Mutating a minibinder against a DUF4123 domain-containing protein

The target is a DUF4123 domain-containing protein from Rhodanobacteraceae.

Target sequence: MPPLMAPAPLAGSDIYERILTAPGGLVVLEDTDSEPLIEQFRTISRHNGQSVYLWEPEKGMGNLREAHAAIPGSQRLGNALRYIQQSIHFGIYLISPFPLPLSAMDSALLRQLARAPSGHVRRIVLLNAAPALISSFDDIAVRLSGLAPATQRPRLRDGRWLL

Starting binder sequence: GISMKEFIIRGYELNKKIFEELSDEDAKEFMRDSLEEKYEENPSEEALEEMLELIEFFEEKGLEKLAEAIREVYEKYR

The two are predicted to dock like this:
Amino acid sequence: MPPLMAPAPLAGSDIYERILTAPGGLVVLEDTDSEPLIEQFRTISRHNGQSVYLWEPEKGMGNLREAHAAIPGSQRLGNALRYIQQSIHFGIYLISPFPLPLSAMDSALLRQLARAPSGHVRRIVLLNAAPALISSFDDIAVRLSGLAPATQRPRLRDGRWLL
Amino acid sequence: GISMKEFIIRGYELNKKIFEELSDEDAKEFMRDSLEEKYEENPSEEALEEMLELIEFFEEKGLEKLAEAIREVYEKYR
């Protein structure tokens, strides 16, 4: 009896490309270990020169390429979101999982940022957000999984696997 | 860098509709907490002067709840 095939984790470079090509400015990324992904994005950012920022509770917002370049006064998510709104620096902004539900103000800021027109790529990525939070953004967010789809294996036209 | 005053004014102008839809308590709390986070150390004399300018800015626009929030921070640190 052949072993069951479980969905495989996508490489960080594949996730990175999916974020950049997402059809929207707010991305919800599920099914991934945040710490390894952040490290892979740090490596990618160093090699290709693209800016990737990380916001973490209590630490604030920083550029992944710089070990201690936290933006002053960005520990509250709302200040970080307003910084993103006012910044001319486009790139990927990773929002680390946080223990608090979003305030009414933070939710409104995220929605405005998700809808704002941009001539350059800007992506706000919620890492492994709580399901209720994800549901509250179903109308505007792009949902991505860190796992390969179960149907990614090649199929014959009659539904059988190639292998 | 952008000054604290510019950051607050631009934040208000970009988000006027959000501030109009928040309750007075939520708007005041957000402004107060946002300003307090920017000072891990005591604010400089320049920062205190910018707070006075912000209070006047919001009072001139009739936004008393936001002006009150800034005044609370100013009085804490003056």

All structures and effects on binding described here are computed predictions, not measurements.

1. The binder mutation p.Phe30Asn is predicted to be strongly deleterious. In the starting design, Phe30 on helix 2 rests against target Arg82 and Met105, whereas the variant cannot be placed reliably on the target. A small polar amide probably cannot replace the broad nonpolar face that the ring offers these long side chains. The starting design remains the parent, the best design so far and the basis for the next trial.

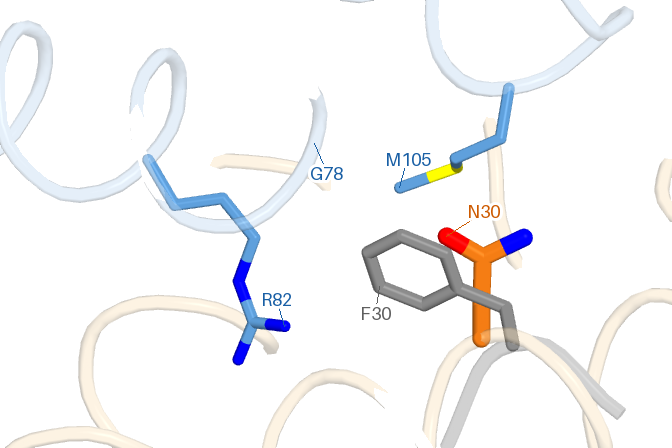
The p.Phe30Asn variant overlaid on the parent's pose, with the old side chain gray, the new one orange and target Gly78, Arg82 and Met105 blue. Dashes in these pictures mark polar contacts in a single prediction; the discussion ignores those that don't recur across predictions.

2. The pair p.Gly11Ser + p.Met31Gln ranks better and becomes the parent. Gly11 on helix 1 only grazes target Arg82 and Gln86, while serine lies against Arg82 and hydrogen-bonds to it. Position 31 on helix 2 makes no lasting target contact in either form. Elsewhere, binder Ser34 loses a hydrogen bond to target Asn79, and binder Glu37 loses one to the backbone of target Gln75. The new hydroxyl is a plausible source of the gain, but neither mutation is tested alone.

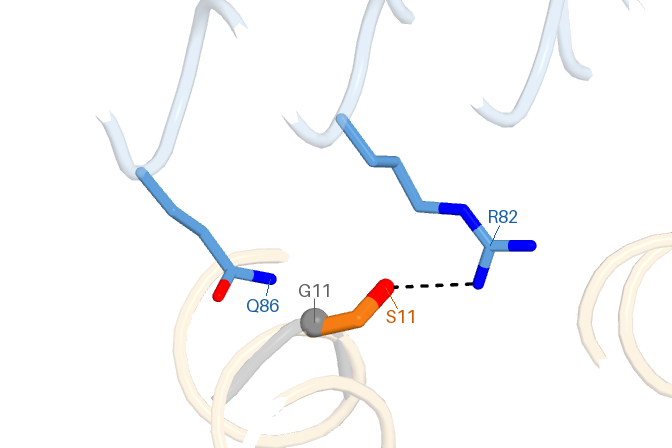
The p.Gly11Ser site with target Arg82 and Gln86.

3. With p.Phe7Gln, the design ranks far worse. The parent's Phe7, on helix 1, nestles against target Arg82, Tyr83 and Gln86, with a backbone hydrogen bond to Gln86. The variant has no dependable binding mode, which suggests that a flexible polar chain is a poor substitute for the ring.

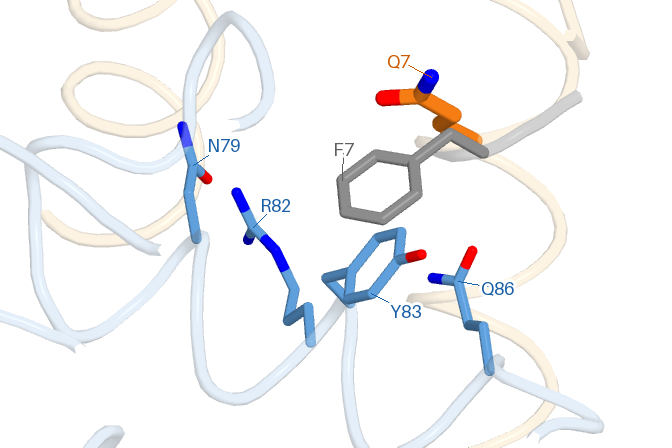
The p.Phe7Gln site with target Asn79, Arg82, Tyr83 and Gln86.

4. Combining p.Phe7His + p.Asp33Trp is predicted to be strongly deleterious. Histidine puts a smaller, more polar ring at position 7. On helix 2, tryptophan replaces an aspartate that lies against target Arg76, forms a salt bridge with it and makes a backbone hydrogen bond to target Asn79. No trustworthy complex emerges, and either mutation or both could be responsible.

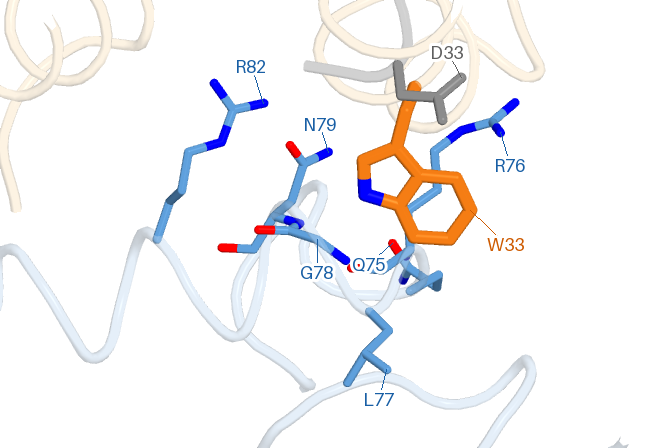
The p.Asp33Trp site overlaid on the parent's pose, near target Arg76, Asn79 and Arg82.

5. The mutation p.Ile18Ala ranks worse. Ile18 on helix 1 sits against target Met105 and Ala108, but alanine only brushes Ala108. A lone methyl group seems too short to cover this hydrophobic patch.

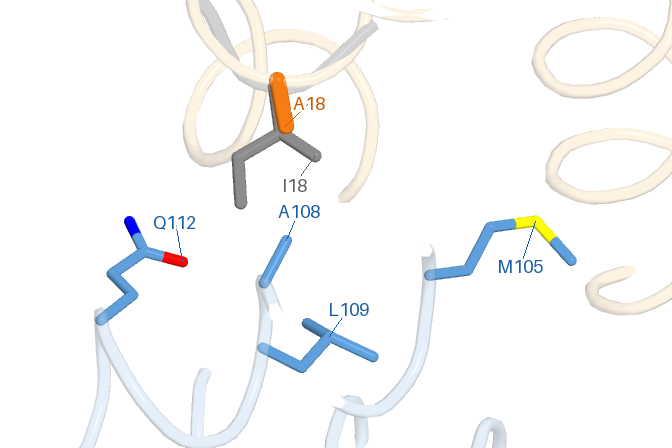
The p.Ile18Ala site with target Met105, Ala108, Leu109 and Gln112.

6. Introducing p.Lys38His is predicted to be deleterious. Lys38 on helix 2 has no persistent partner on the target. Histidine skims the target loop at Pro72 and Gly73, and binder Ser34 regains its hydrogen bond to target Asn79. These added contacts do not explain the decline.

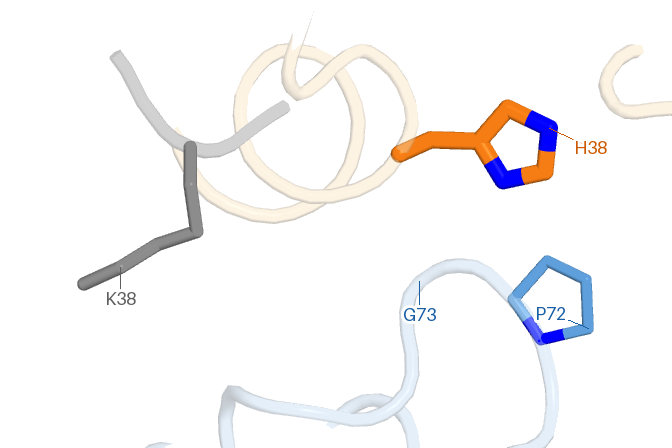
The p.Lys38His site with target Pro72 and Gly73, the parent overlaid on the variant's pose.

7. The p.Asn15Lys variant ranks far worse. Asn15 on helix 1 hydrogen-bonds to target Gln85 and Gln112 and touches Met105, while with lysine the binder's placement becomes uncertain. A compact amide can both donate and accept hydrogen bonds. Lysine is longer, charged and only a donor, so it probably cannot serve the two glutamines in the same way.

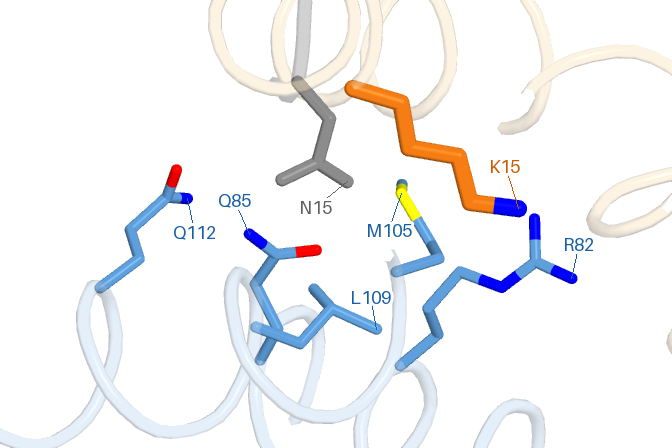
The p.Asn15Lys site overlaid on the parent's pose, near target Gln85, Met105 and Gln112.

8. The mutation p.Phe7Leu is predicted to be strongly deleterious. The parent's contacts with target Arg82, Tyr83 and Gln86 give way to a poorly defined complex. Since leucine is also nonpolar, hydrophobicity alone appears insufficient, and the size or flatness of the ring may matter.

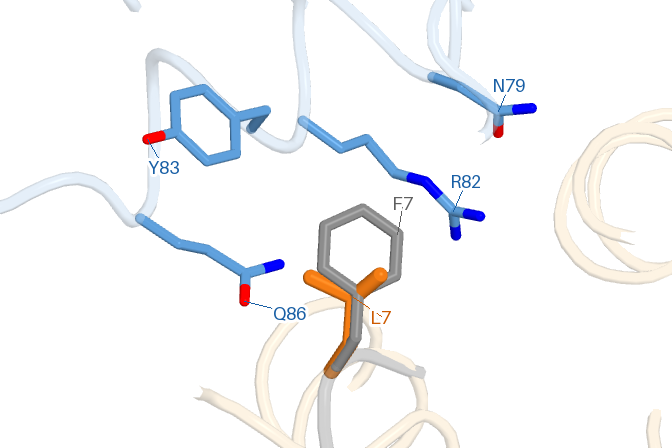
The p.Phe7Leu site with target Asn79, Arg82, Tyr83 and Gln86.

9. With p.Ile18Val, the design ranks worse. Valine still meets target Met105 and Ala108, and binder Glu37 recovers its hydrogen bond to the backbone of target Gln75. Taken together with alanine, this suggests that the patch needs the full volume of isoleucine: touching the same residues need not mean filling the space equally well.

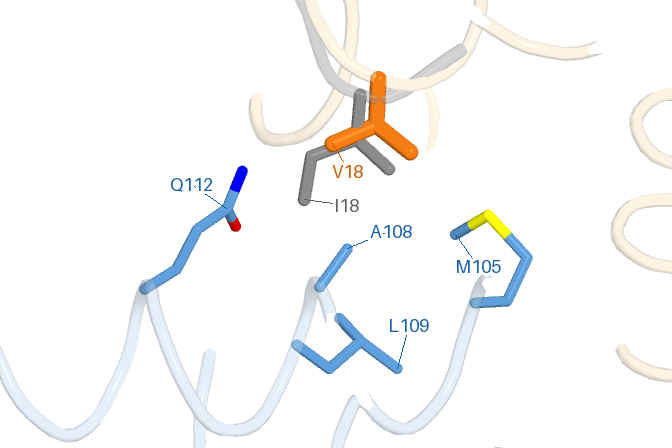
The p.Ile18Val site with target Met105, Ala108, Leu109 and Gln112.

10. The p.Asp33Phe variant ranks far worse. Phenylalanine cannot form the aspartate's salt bridge to target Arg76, and the binder finds no convincing position. Lost charge pairing, added bulk or both may be the cause. The tryptophan of trial 4 could have posed the same problem.

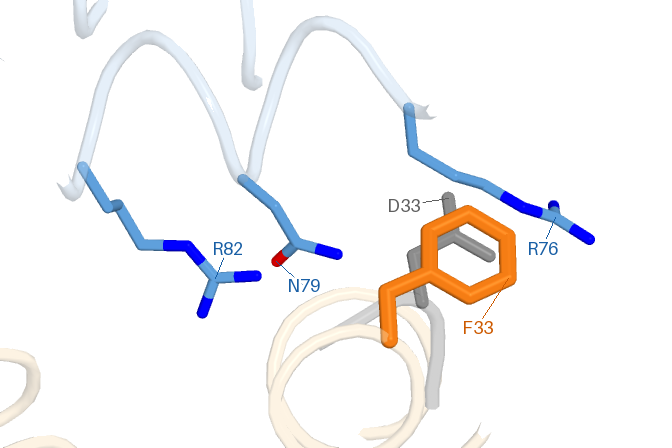
The p.Asp33Phe site with target Arg76, Asn79 and Arg82.

11. The mutation p.Glu37Asp is predicted to be neutral and is not carried forward. In this parent, Glu37 on helix 2 only lightly touches target Pro72, Gly73, Gln75 and Arg76. Aspartate settles against Arg76, forms a salt bridge with it, and hydrogen-bonds to its backbone and to target Asn79. Either acid seems acceptable here, and a richer set of contacts does not guarantee a better rank.

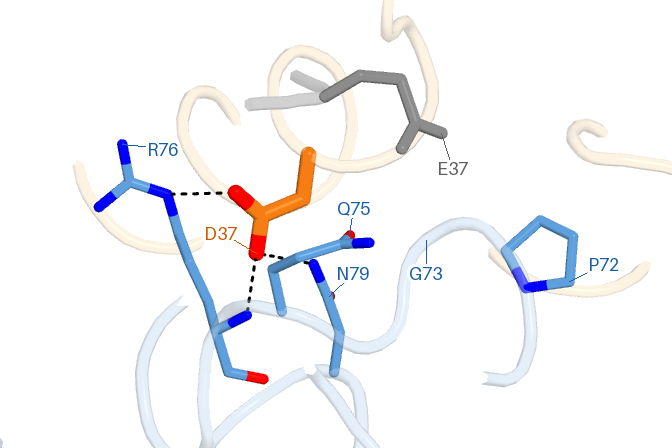
The p.Glu37Asp site with target Pro72, Gly73, Gln75, Arg76 and Asn79.

12. Together, p.Glu36Ser + p.Tyr39Asp are predicted to be strongly deleterious. Neither of these helix 2 residues engages the target steadily in the parent, yet the variant has no reliable docking arrangement. Direct contacts offer no explanation. The binder's own fold may be disturbed, since serine and aspartate both favor helices only weakly, but their effects cannot be separated.

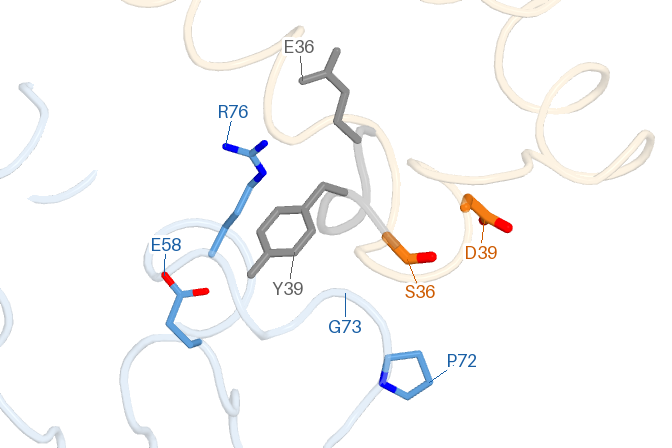
The p.Glu36Ser + p.Tyr39Asp variant overlaid on the parent's pose, with target Glu58, Pro72, Gly73 and Arg76.

13. Introducing p.Phe7Ser makes the design rank far worse. Serine is probably much too small to span target Arg82, Tyr83 and Gln86 as the ring does, and the modelled complex is uncertain. As with glutamine and leucine, the result points to a need for a large aromatic surface.

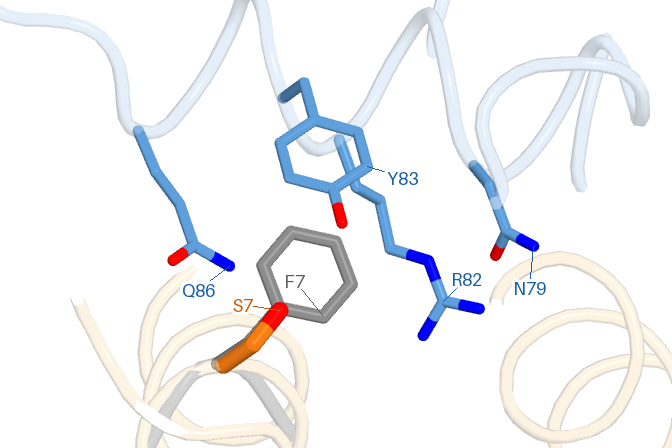
The p.Phe7Ser site overlaid on the parent's pose, near target Arg82, Tyr83 and Gln86.

14. The mutation p.Lys38Leu is predicted to be strongly beneficial, and the variant becomes the parent. Where lysine has no steady contact, leucine fits against target Gly73 and Asn79. Binder Ser34 also gains hydrogen bonds to target Asn79, including one through backbone, and binder Ile18 reaches target Leu109. A compact nonpolar side chain may seat helix 2 more snugly. Restored bonding by Ser34 is unlikely to be the whole reason, since the histidine variant also regains a bond there.

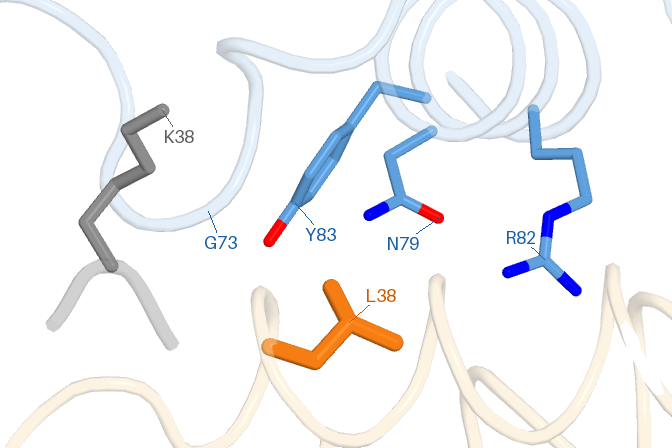
The p.Lys38Leu site with target Gly73, Asn79, Arg82 and Tyr83, the earlier binder overlaid on the variant's pose.

15. The p.Leu22Ile variant ranks about the same, so the parent is kept. Leu22, in a binder loop, contacts target Ala104 and Met105, while isoleucine retains only Met105. Binder Glu37 also loses hydrogen bonds to target Asn79 and the backbone of Gln75 and Arg76. Those bonds therefore seem to carry little weight, in keeping with trial 11.

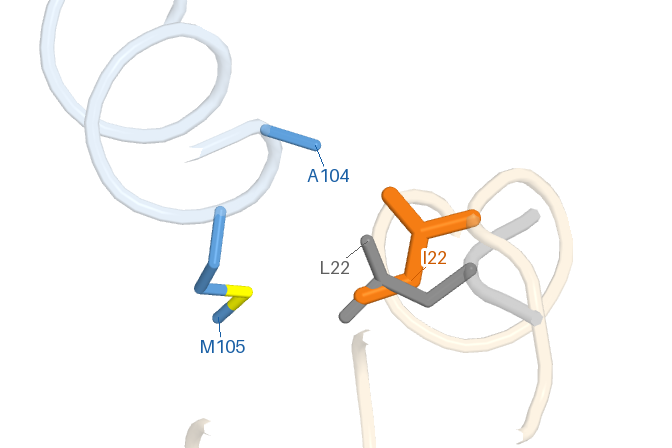
The p.Leu22Ile site with target Ala104 and Met105.

16. With p.Phe19Tyr, the design ranks better and becomes the parent. Both rings at this helix 1 position lean on target Met105, and binder Glu41 now meets target Gly73. The added hydroxyl shows no hydrogen bond to the target, so the local contacts leave the gain unexplained. Tyrosine may suit a partly exposed site or subtly shift the binder.

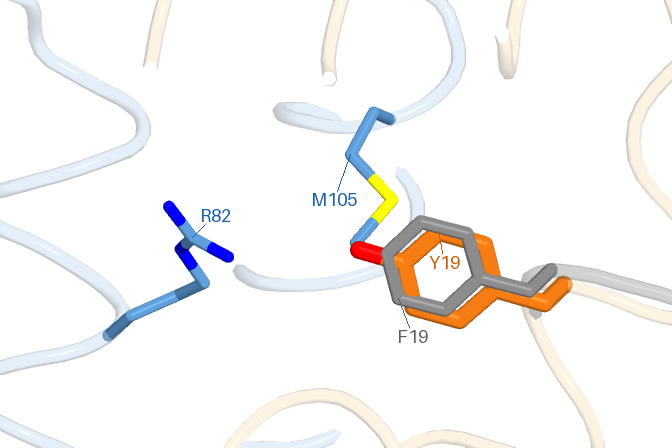
The p.Phe19Tyr site with target Arg82 and Met105.

17. The mutation p.Leu38Phe is predicted to be strongly deleterious and is not kept. In this parent leucine rests on target Asn79, whereas phenylalanine lies against Gly73. Contacts also change along helix 1. Binder Leu14 and Asn15 lose their hydrogen bonds to target Gln112, and binder Ser11 switches its bond from target Gln86 to Arg82. Binder Phe7 and Asn15 pick up contacts with target Asn79 and Met105, respectively. The ring may fit poorly beside Asn79 and displace the binder, and histidine likewise touches only the target loop.

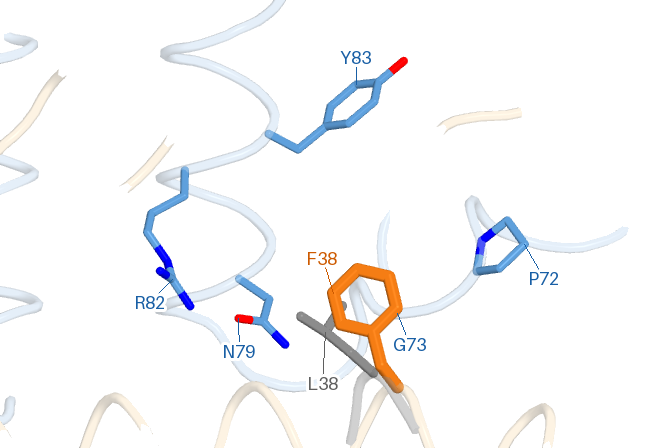
The p.Leu38Phe site with target Pro72, Gly73, Asn79, Arg82 and Tyr83.

The best design overall comes from trial 16 and carries p.Gly11Ser + p.Phe19Tyr + p.Met31Gln + p.Lys38Leu. It ranks far better than the starting design, and its interface is predicted with confidence.

Final binder sequence: GISMKEFIIRSYELNKKIYEELSDEDAKEFQRDSLEELYEENPSEEALEEMLELIEFFEEKGLEKLAEAIREVYEKYR

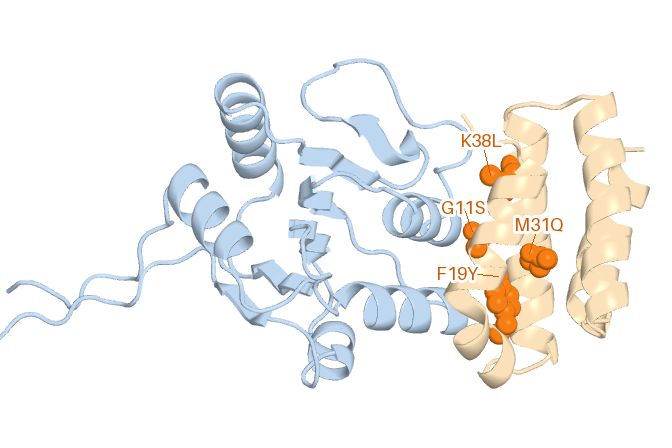
The whole final complex, with the target pale blue, the binder pale orange and side chains that differ from the start as orange spheres.

Against this target, the predictions favor a binder anchored by two aromatic rings: Phe7 against target Arg82, Tyr83 and Gln86, and Phe30 against target Gly78, Arg82 and Met105. The hydrophobic patch around target Met105 is best covered, among the residues tried, by isoleucine at binder position 18 and tyrosine at 19, with leucine or isoleucine at 22. At binder position 38, they prefer a medium-sized aliphatic side chain, leucine, against target Asn79.

The favored polar residues on the binder are Asn15, an amide bridging target Gln85 and Gln112, and Asp33, a small acid beside target Arg76, although its salt bridge is absent from the final model. Binder Ser34 bonds to target Asn79 and Arg82 but is never varied, Ser11 is supported only jointly with Gln31, and position 37 accepts either acid.

In the binder, the predictions argue against replacing either anchor with a nonaromatic residue, shrinking Ile18, placing lysine at 15, or putting rings at 33 or 38. They also disfavor serine at 36 combined with aspartate at 39, even though neither position makes steady contact with the target.